Engineer: The target is primosomal replication protein N from a Gammaproteobacteria bacterium: MAPGPRGVDQRAEDPQCNELVLTGQLLKPAEIRTTPAGIPIARFVLVHRSRRREAGQMREVECRMSVIASGEALTAGIAGWSPGTRLQVKGFLSRAGYRAPDMRVELHALNIQQR

The starting design is an 87-residue minibinder: MKSEKEIKREVFKEILPLLAEFIKKNGLNFIYVGDLDYFLAFYADDIEQLRKIRDILKNNKDKEEVIKKMKKYFKGFKGEEIDELFQ

A model of the two together, with the target as the first chain:
Amino acid sequence: MAPGPRGVDQRAEDPQCNELVLTGQLLKPAEIRTTPAGIPIARFVLVHRSRRREAGQMREVECRMSVIASGEALTAGIAGWSPGTRLQVKGFLSRAGYRAPDMRVELHALNIQQR
Amino acid sequence: MKSEKEIKREVFKEILPLLAEFIKKNGLNFIYVGDLDYFLAFYADDIEQLRKIRDILKNNKDKEEVIKKMKKYFKGFKGEEIDELFQ
């Protein structure tokens, strides 16, 4: 069945949004590895604390987010970071652990800026 | 002389067909090569560990036996991670 001349290929991409920006402090030194395929990879925890107005009320916010950084560009210099280093991470969320049945997630970094 | 990185890559390439056969024989869920690569970075971070995984898969075809041996050999990782990999 060929696409009709309705003038539209209905297979046009429907972009999925999965974007997160989080700032915080490095909890512990990053765990750094090289995959069997040769990709440098780092895992660390970002501790976020802030205050936010939510529904007219001031709320304290705290979370600890596991971050995965992959590739030469993102992992360069991570070994030199000490606990407390301030970071902004931009990336996407994915399931923590392989096929884990619970709701745990990790932040996969696409950009990391030291503040 | 082959570098550590080259040896790891070669062992990884040996693991792939063995794992594919194991998955097929046991009716397990498909595993993307990239996901396996990421998993092994934190589960088996040296050549000897990779070779042990290869040998376990080479010498054992039954799901329960493979899982049992991996849990025994890799006590430093949580057994849950191994169970999660092989569903």

How does it sit on the target?

Analyst: All structures and binding outcomes here are computed, not measured. Binder helix 2 lies against the target's strands, with Y38 and F42 on target I41 and D37 hydrogen-bonded to target T35. Binder F12, L40 and L50 gather around P36 in a target loop. Binder D45 forms a salt bridge with target R33, while binder D35, E84 and L85 meet Y98 in another target loop.

Engineer: How do the binder mutations N29F and Q87G affect recognition of the target?

Analyst: Predicted recognition suffers, so the starting design remains the running best. Both are loop positions without a steady target contact, and the mutant cannot be placed reliably, so contacts don't explain the loss.

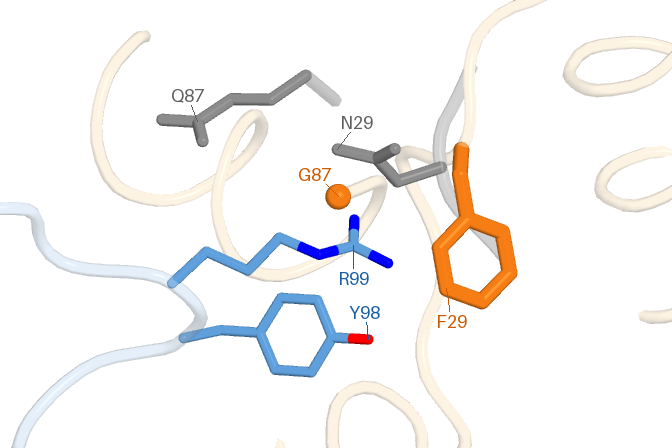
N29F and Q87G overlaid on the earlier pose near target Y98 and R99, with old side chains gray, new ones orange and target residues blue. These views use one predicted model apiece and draw its polar contacts as dashes; the text counts only contacts that most of the models share.

Engineer: After K5Q and E84D, does binding go down?

Analyst: No, it is predicted to go up, and this mutant becomes the running best. In helix 1, K5 rests against target G38, whereas Q5 hydrogen-bonds to the backbone of target T35 and P36. In helix 5, E84 lies against target Y98, while the shorter D84 only grazes Y98 and R99. Binder Y38 also gains contact with target S70. The glutamine amide plausibly helps, but neither mutation is tested alone.

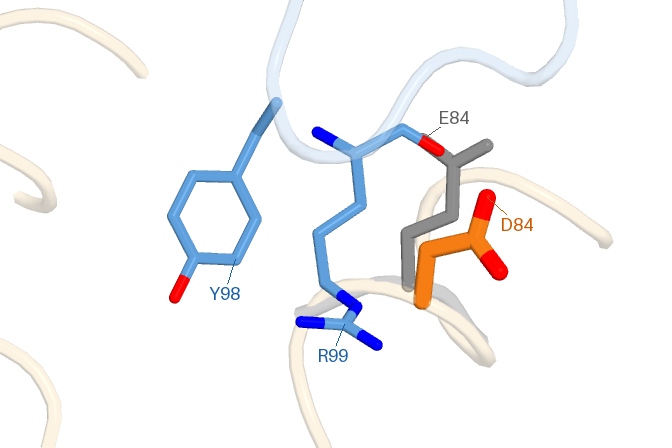
E84D beside target Y98 and R99, with the old binder overlaid on the new pose.

Engineer: True or false: the D37Y mutant and the running best bind about equally?

Analyst: False; its predicted binding is far worse. D37, in helix 2, hydrogen-bonds to target T35 and the backbone of target A37. The mutant has no dependable pose, but a bulky ring probably cannot reproduce the bonds of a compact carboxylate.

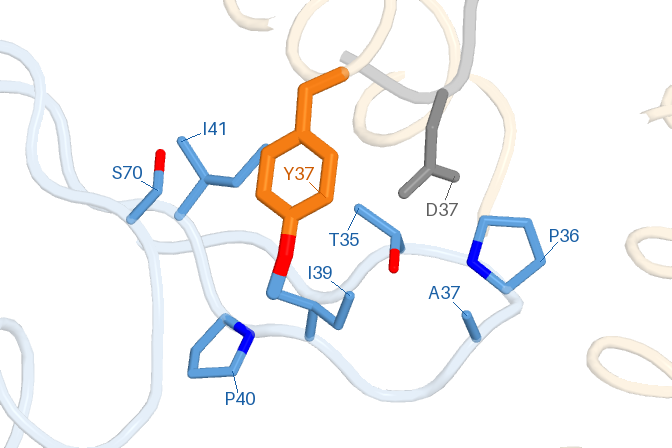
D37Y among target T35, P36, A37 and I41.

Engineer: Would D37M with D84W bind any differently from the running best?

Analyst: Yes, far more weakly in the prediction, with no trustworthy placement. Methionine gives up the aspartate's hydrogen bonding to target T35 and A37, and tryptophan adds bulk where D84 skims target Y98 and R99. Losing D37 may suffice, given the tyrosine result, though W84 could contribute.

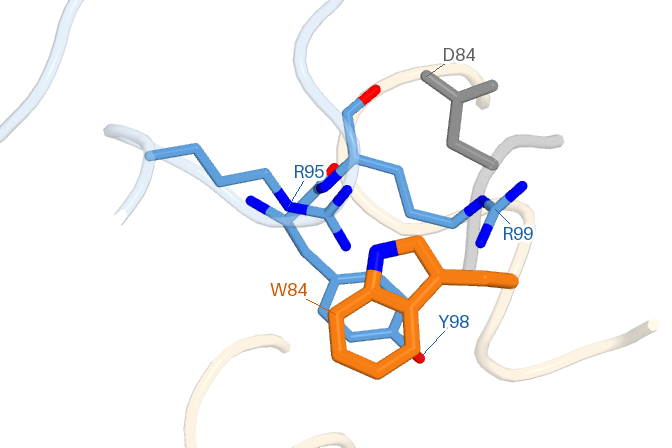
D84W overlaid on the earlier pose near target R95, Y98 and R99.

Engineer: Would F12R tighten or loosen the grip?

Analyst: Loosen it greatly, the prediction says. F12, in helix 1, covers target P36 and A37. Where arginine would sit is uncertain, but its charge likely suits this nonpolar patch poorly.

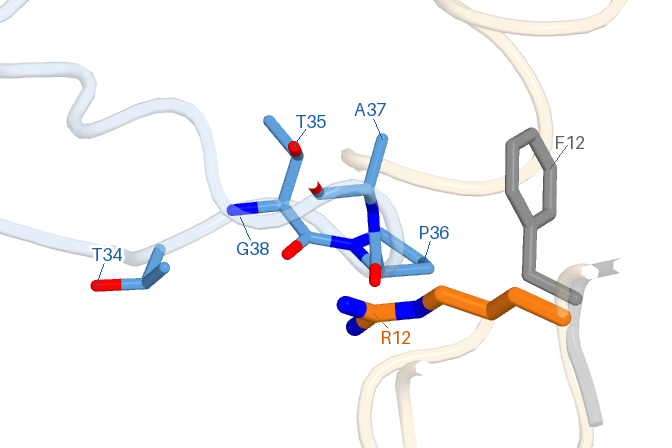
F12R overlaid on the earlier pose beside target T34 through G38.

Engineer: Is the mutant with E14Q and L40F a stronger or weaker binder than the running best?

Analyst: Much weaker, as modelled, and its pose is unresolved. E14, in helix 1, has no lasting target contact, while L40, in helix 2, touches target P36. Phenylalanine may crowd the proline, although the pairing leaves that unproven.

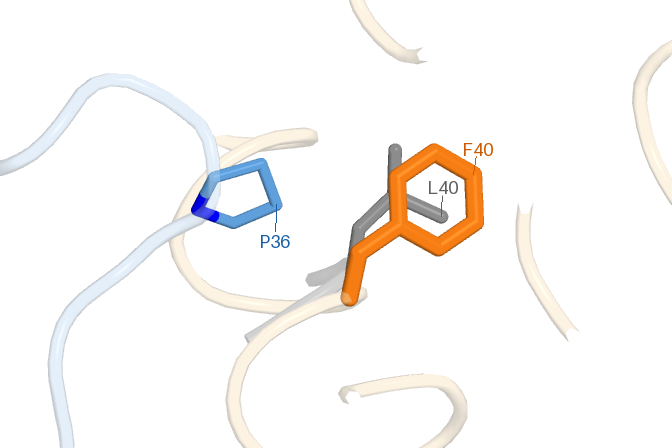
L40F next to target P36.

Engineer: What do Q5S and D35T do to recognition?

Analyst: It is predicted to suffer, and no reliable pose emerges. Serine may be too short for Q5's bonds to the backbone of target T35 and P36. Branched threonine may also sit poorly in helix 2, where D35 meets target Y98.

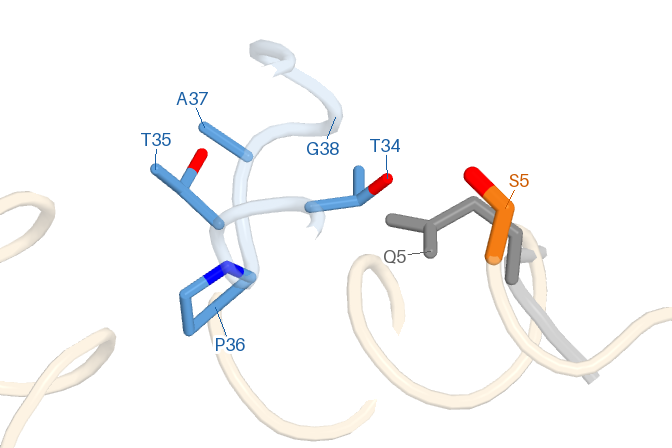
Q5S beside target T34 through G38.

Engineer: Does binding fall after Q5H and F42G?

Analyst: Yes, computed binding falls. H5 rests on target T34 in place of glutamine's backbone bonds. In helix 2, F42 spans target R33, I41 and R43, whereas G42 makes a backbone hydrogen bond to target R99 in a shifted pose. Binder Y43 and E81 pick up target R99 and Y98 respectively, and binder Y38 leaves target S70. The new contacts apparently cannot make up for the old.

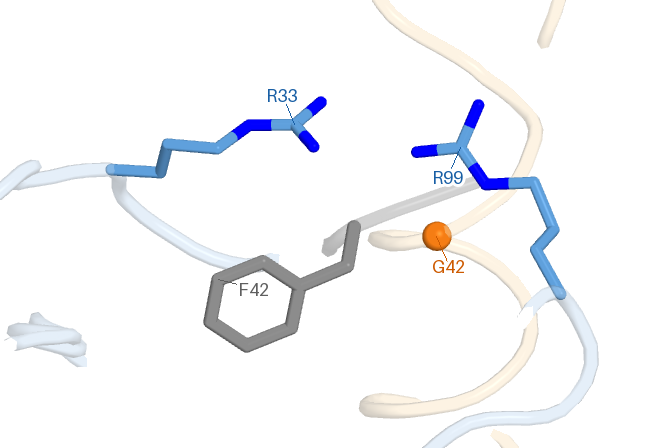
F42G with target R33 and R99, the old binder overlaid on the new pose.

Engineer: Suppose I claim that F42Q with L85W binds about as well as the running best. True or false?

Analyst: False; it is expected to bind far worse. Glutamine removes the ring covering target R33, I41 and R43, and tryptophan enlarges the helix 5 residue against target Y98. The pose is uncertain, but both mutants lacking F42 do worse, suggesting that the ring matters without isolating it.

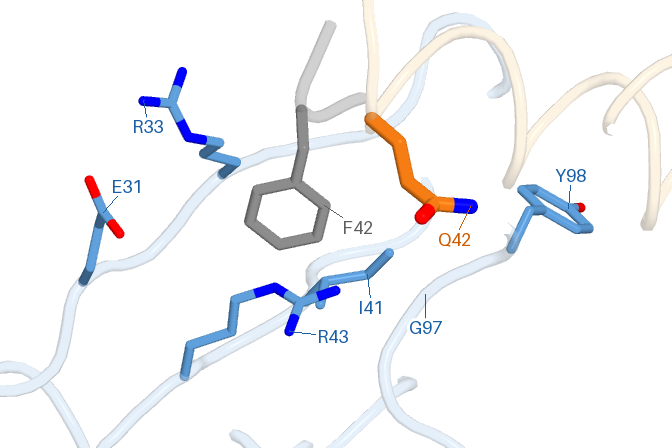
F42Q among target E31, R33, I41 and R43.

Engineer: Would L50F and Q87D change how well it binds?

Analyst: Yes, predicted binding is much weaker, with no convincing pose. L50, in helix 3, contacts target P36, and terminal Q87 lies against target R99 in the running best. Aspartate might suit that arginine, so crowding at the proline is a plausible cause, though either mutation could be responsible.

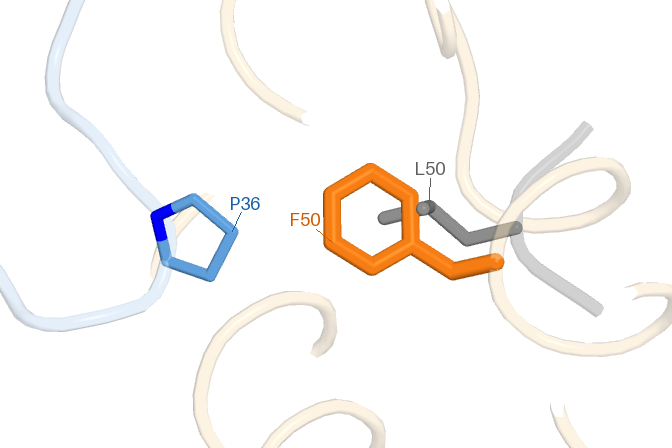
L50F next to target P36.

Engineer: Do R9M and D35Y tighten or loosen the grip?

Analyst: They loosen the modelled grip sharply. R9, in helix 1, brushes target P36, A37 and G38, and D35 meets target Y98. Both charged side chains become more hydrophobic, but without a reliable mutant pose, the contacts don't reveal the cause.

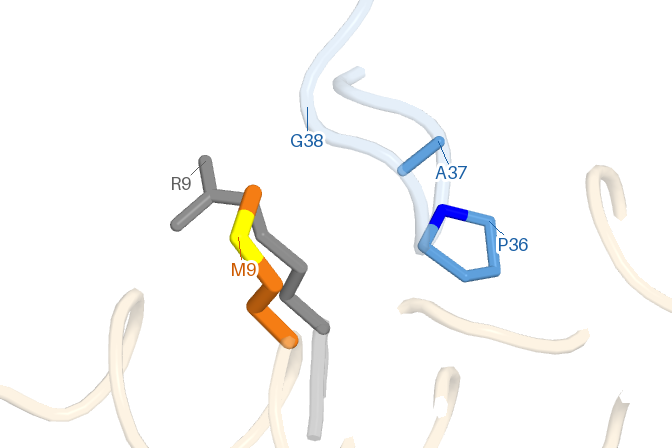
R9M overlaid on the earlier pose near target P36, A37 and G38.

Engineer: Is the D45N mutant stronger or weaker than the running best?

Analyst: Stronger, by prediction, so N45 joins Q5 and D84 in the running best. This loop residue trades its salt bridge with target R33 for a hydrogen bond to the backbone of target T34. Binder Y38 also moves from target T35 and S70 to touch I68 and hydrogen-bond to R43. Unlike aspartate, asparagine can donate a hydrogen bond, and it costs less to bury, which may outweigh the lost charge pair.

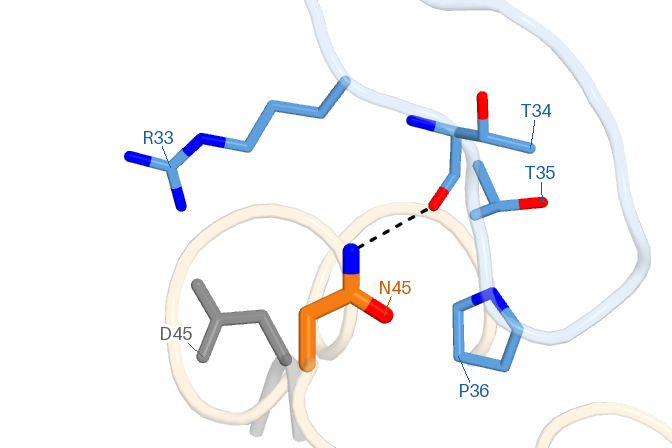
D45N beside target R33, T34, T35 and P36.

Engineer: How does recognition respond to Y38R with A41G?

Analyst: It is predicted to improve, and both helix 2 mutations enter the running best. R38 keeps tyrosine's contact with target I41 but not those with I68 and R43. A41 has a backbone bond to target R33 and rests on T35, whereas G41 only skims that area. Binder F42 gains target A42 and I68, and binder Y43 hydrogen-bonds to target R43. Binder F30, N45 and L85 lose their links to target R99, T34 and Y98 respectively. The pair may give F42 room to settle, but neither mutation earns the credit alone.

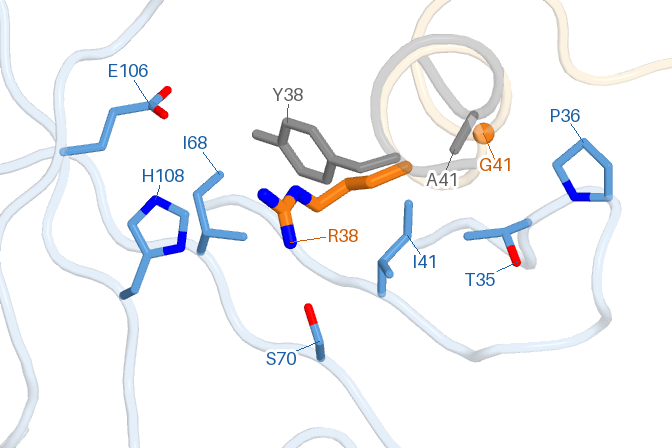
Y38R and A41G with target T35, P36, I41, I68 and E106.

Engineer: With N29R and I47V, does binding drop?

Analyst: No, computed binding stays about level, and the running best stands. Neither loop position 29 nor helix 3 position 47 holds a steady target contact before or after. Binder D84 swaps contact with target R99 for a bond to the backbone of target Y98, apparently an even trade.

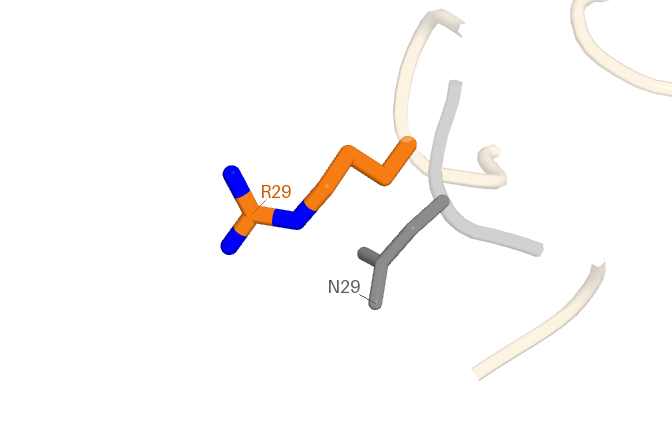
N29R, with no target residue near enough to draw.

Engineer: True or false: N29R alone binds about as well as the running best?

Analyst: True, as predicted, and it is not carried forward. R29 still makes no steady contact. Binder D84 makes the same swap, and binder N45 exchanges contact with target R33 for a bond to the backbone of target T34, with no evident net benefit.

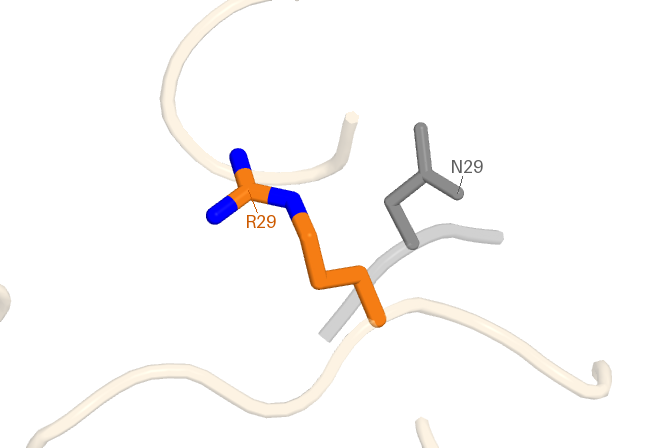
N29R alone, with no target residue within drawing range.

Engineer: Would R38K with E80Q bind any differently?

Analyst: Yes, far more weakly in the prediction. K38 touches target I41 as R38 does. In helix 5, E80 grazes target R104, and Q80 grazes both it and R99. Binder N45 gains a hydrogen bond to target R33, but binder R9 loses its backbone bond with target P36, and binder F12 and F42 lose target A37 and I68 respectively. Arginine's broad tip or glutamate's charge may help hold the overall fit.

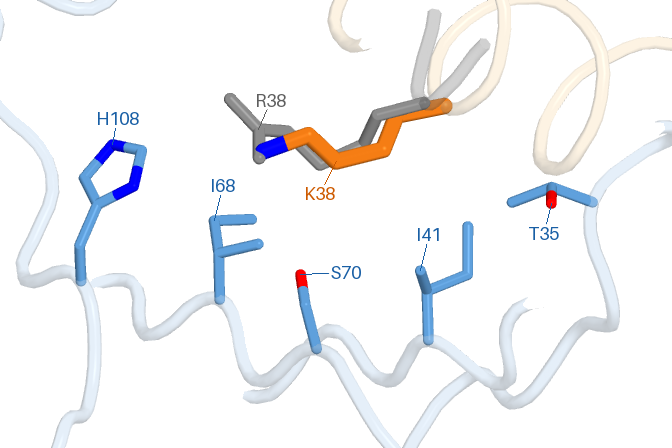
R38K among target T35, I41, I68, S70 and H108.

Engineer: Which design comes out best overall?

Analyst: The one carrying K5Q, Y38R, A41G, D45N and E84D: MKSEQEIKREVFKEILPLLAEFIKKNGLNFIYVGDLDRFLGFYANDIEQLRKIRDILKNNKDKEEVIKKMKKYFKGFKGEEIDDLFQ

It is predicted to bind far better than the start, with moderate confidence in its interface.

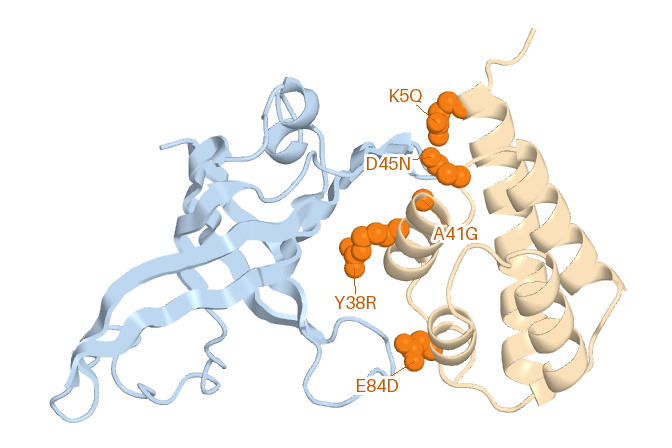
The final complex, with the target pale blue, the binder pale orange and side chains that differ from the start as orange spheres.

Engineer: What does this target want from a binder?

Analyst: The predictions favor a snug nonpolar cradle for target P36, made of binder F12, L40 and L50. Around it they favor hydrogen bonds to target T35 through A37, supplied by binder Q5's amide, D37's small carboxylate and R9's backbone. On the strands, they favor binder F42's aromatic ring across target I41 and I68, accompanied by the R38 and G41 pair, with binder Y43 bonding to target R43. Neutral asparagine is preferred to aspartate at binder position 45, near target R33, while polar binder D84 and Q87 rest against the target's R99 loop.

The clearest things to avoid in the binder are arginine at 12 and tyrosine at 37. Paired mutations also caution against enlarging L40 or L50, removing F42's ring, replacing Q5 or D35, and assuming that R38K with E80Q is a harmless swap.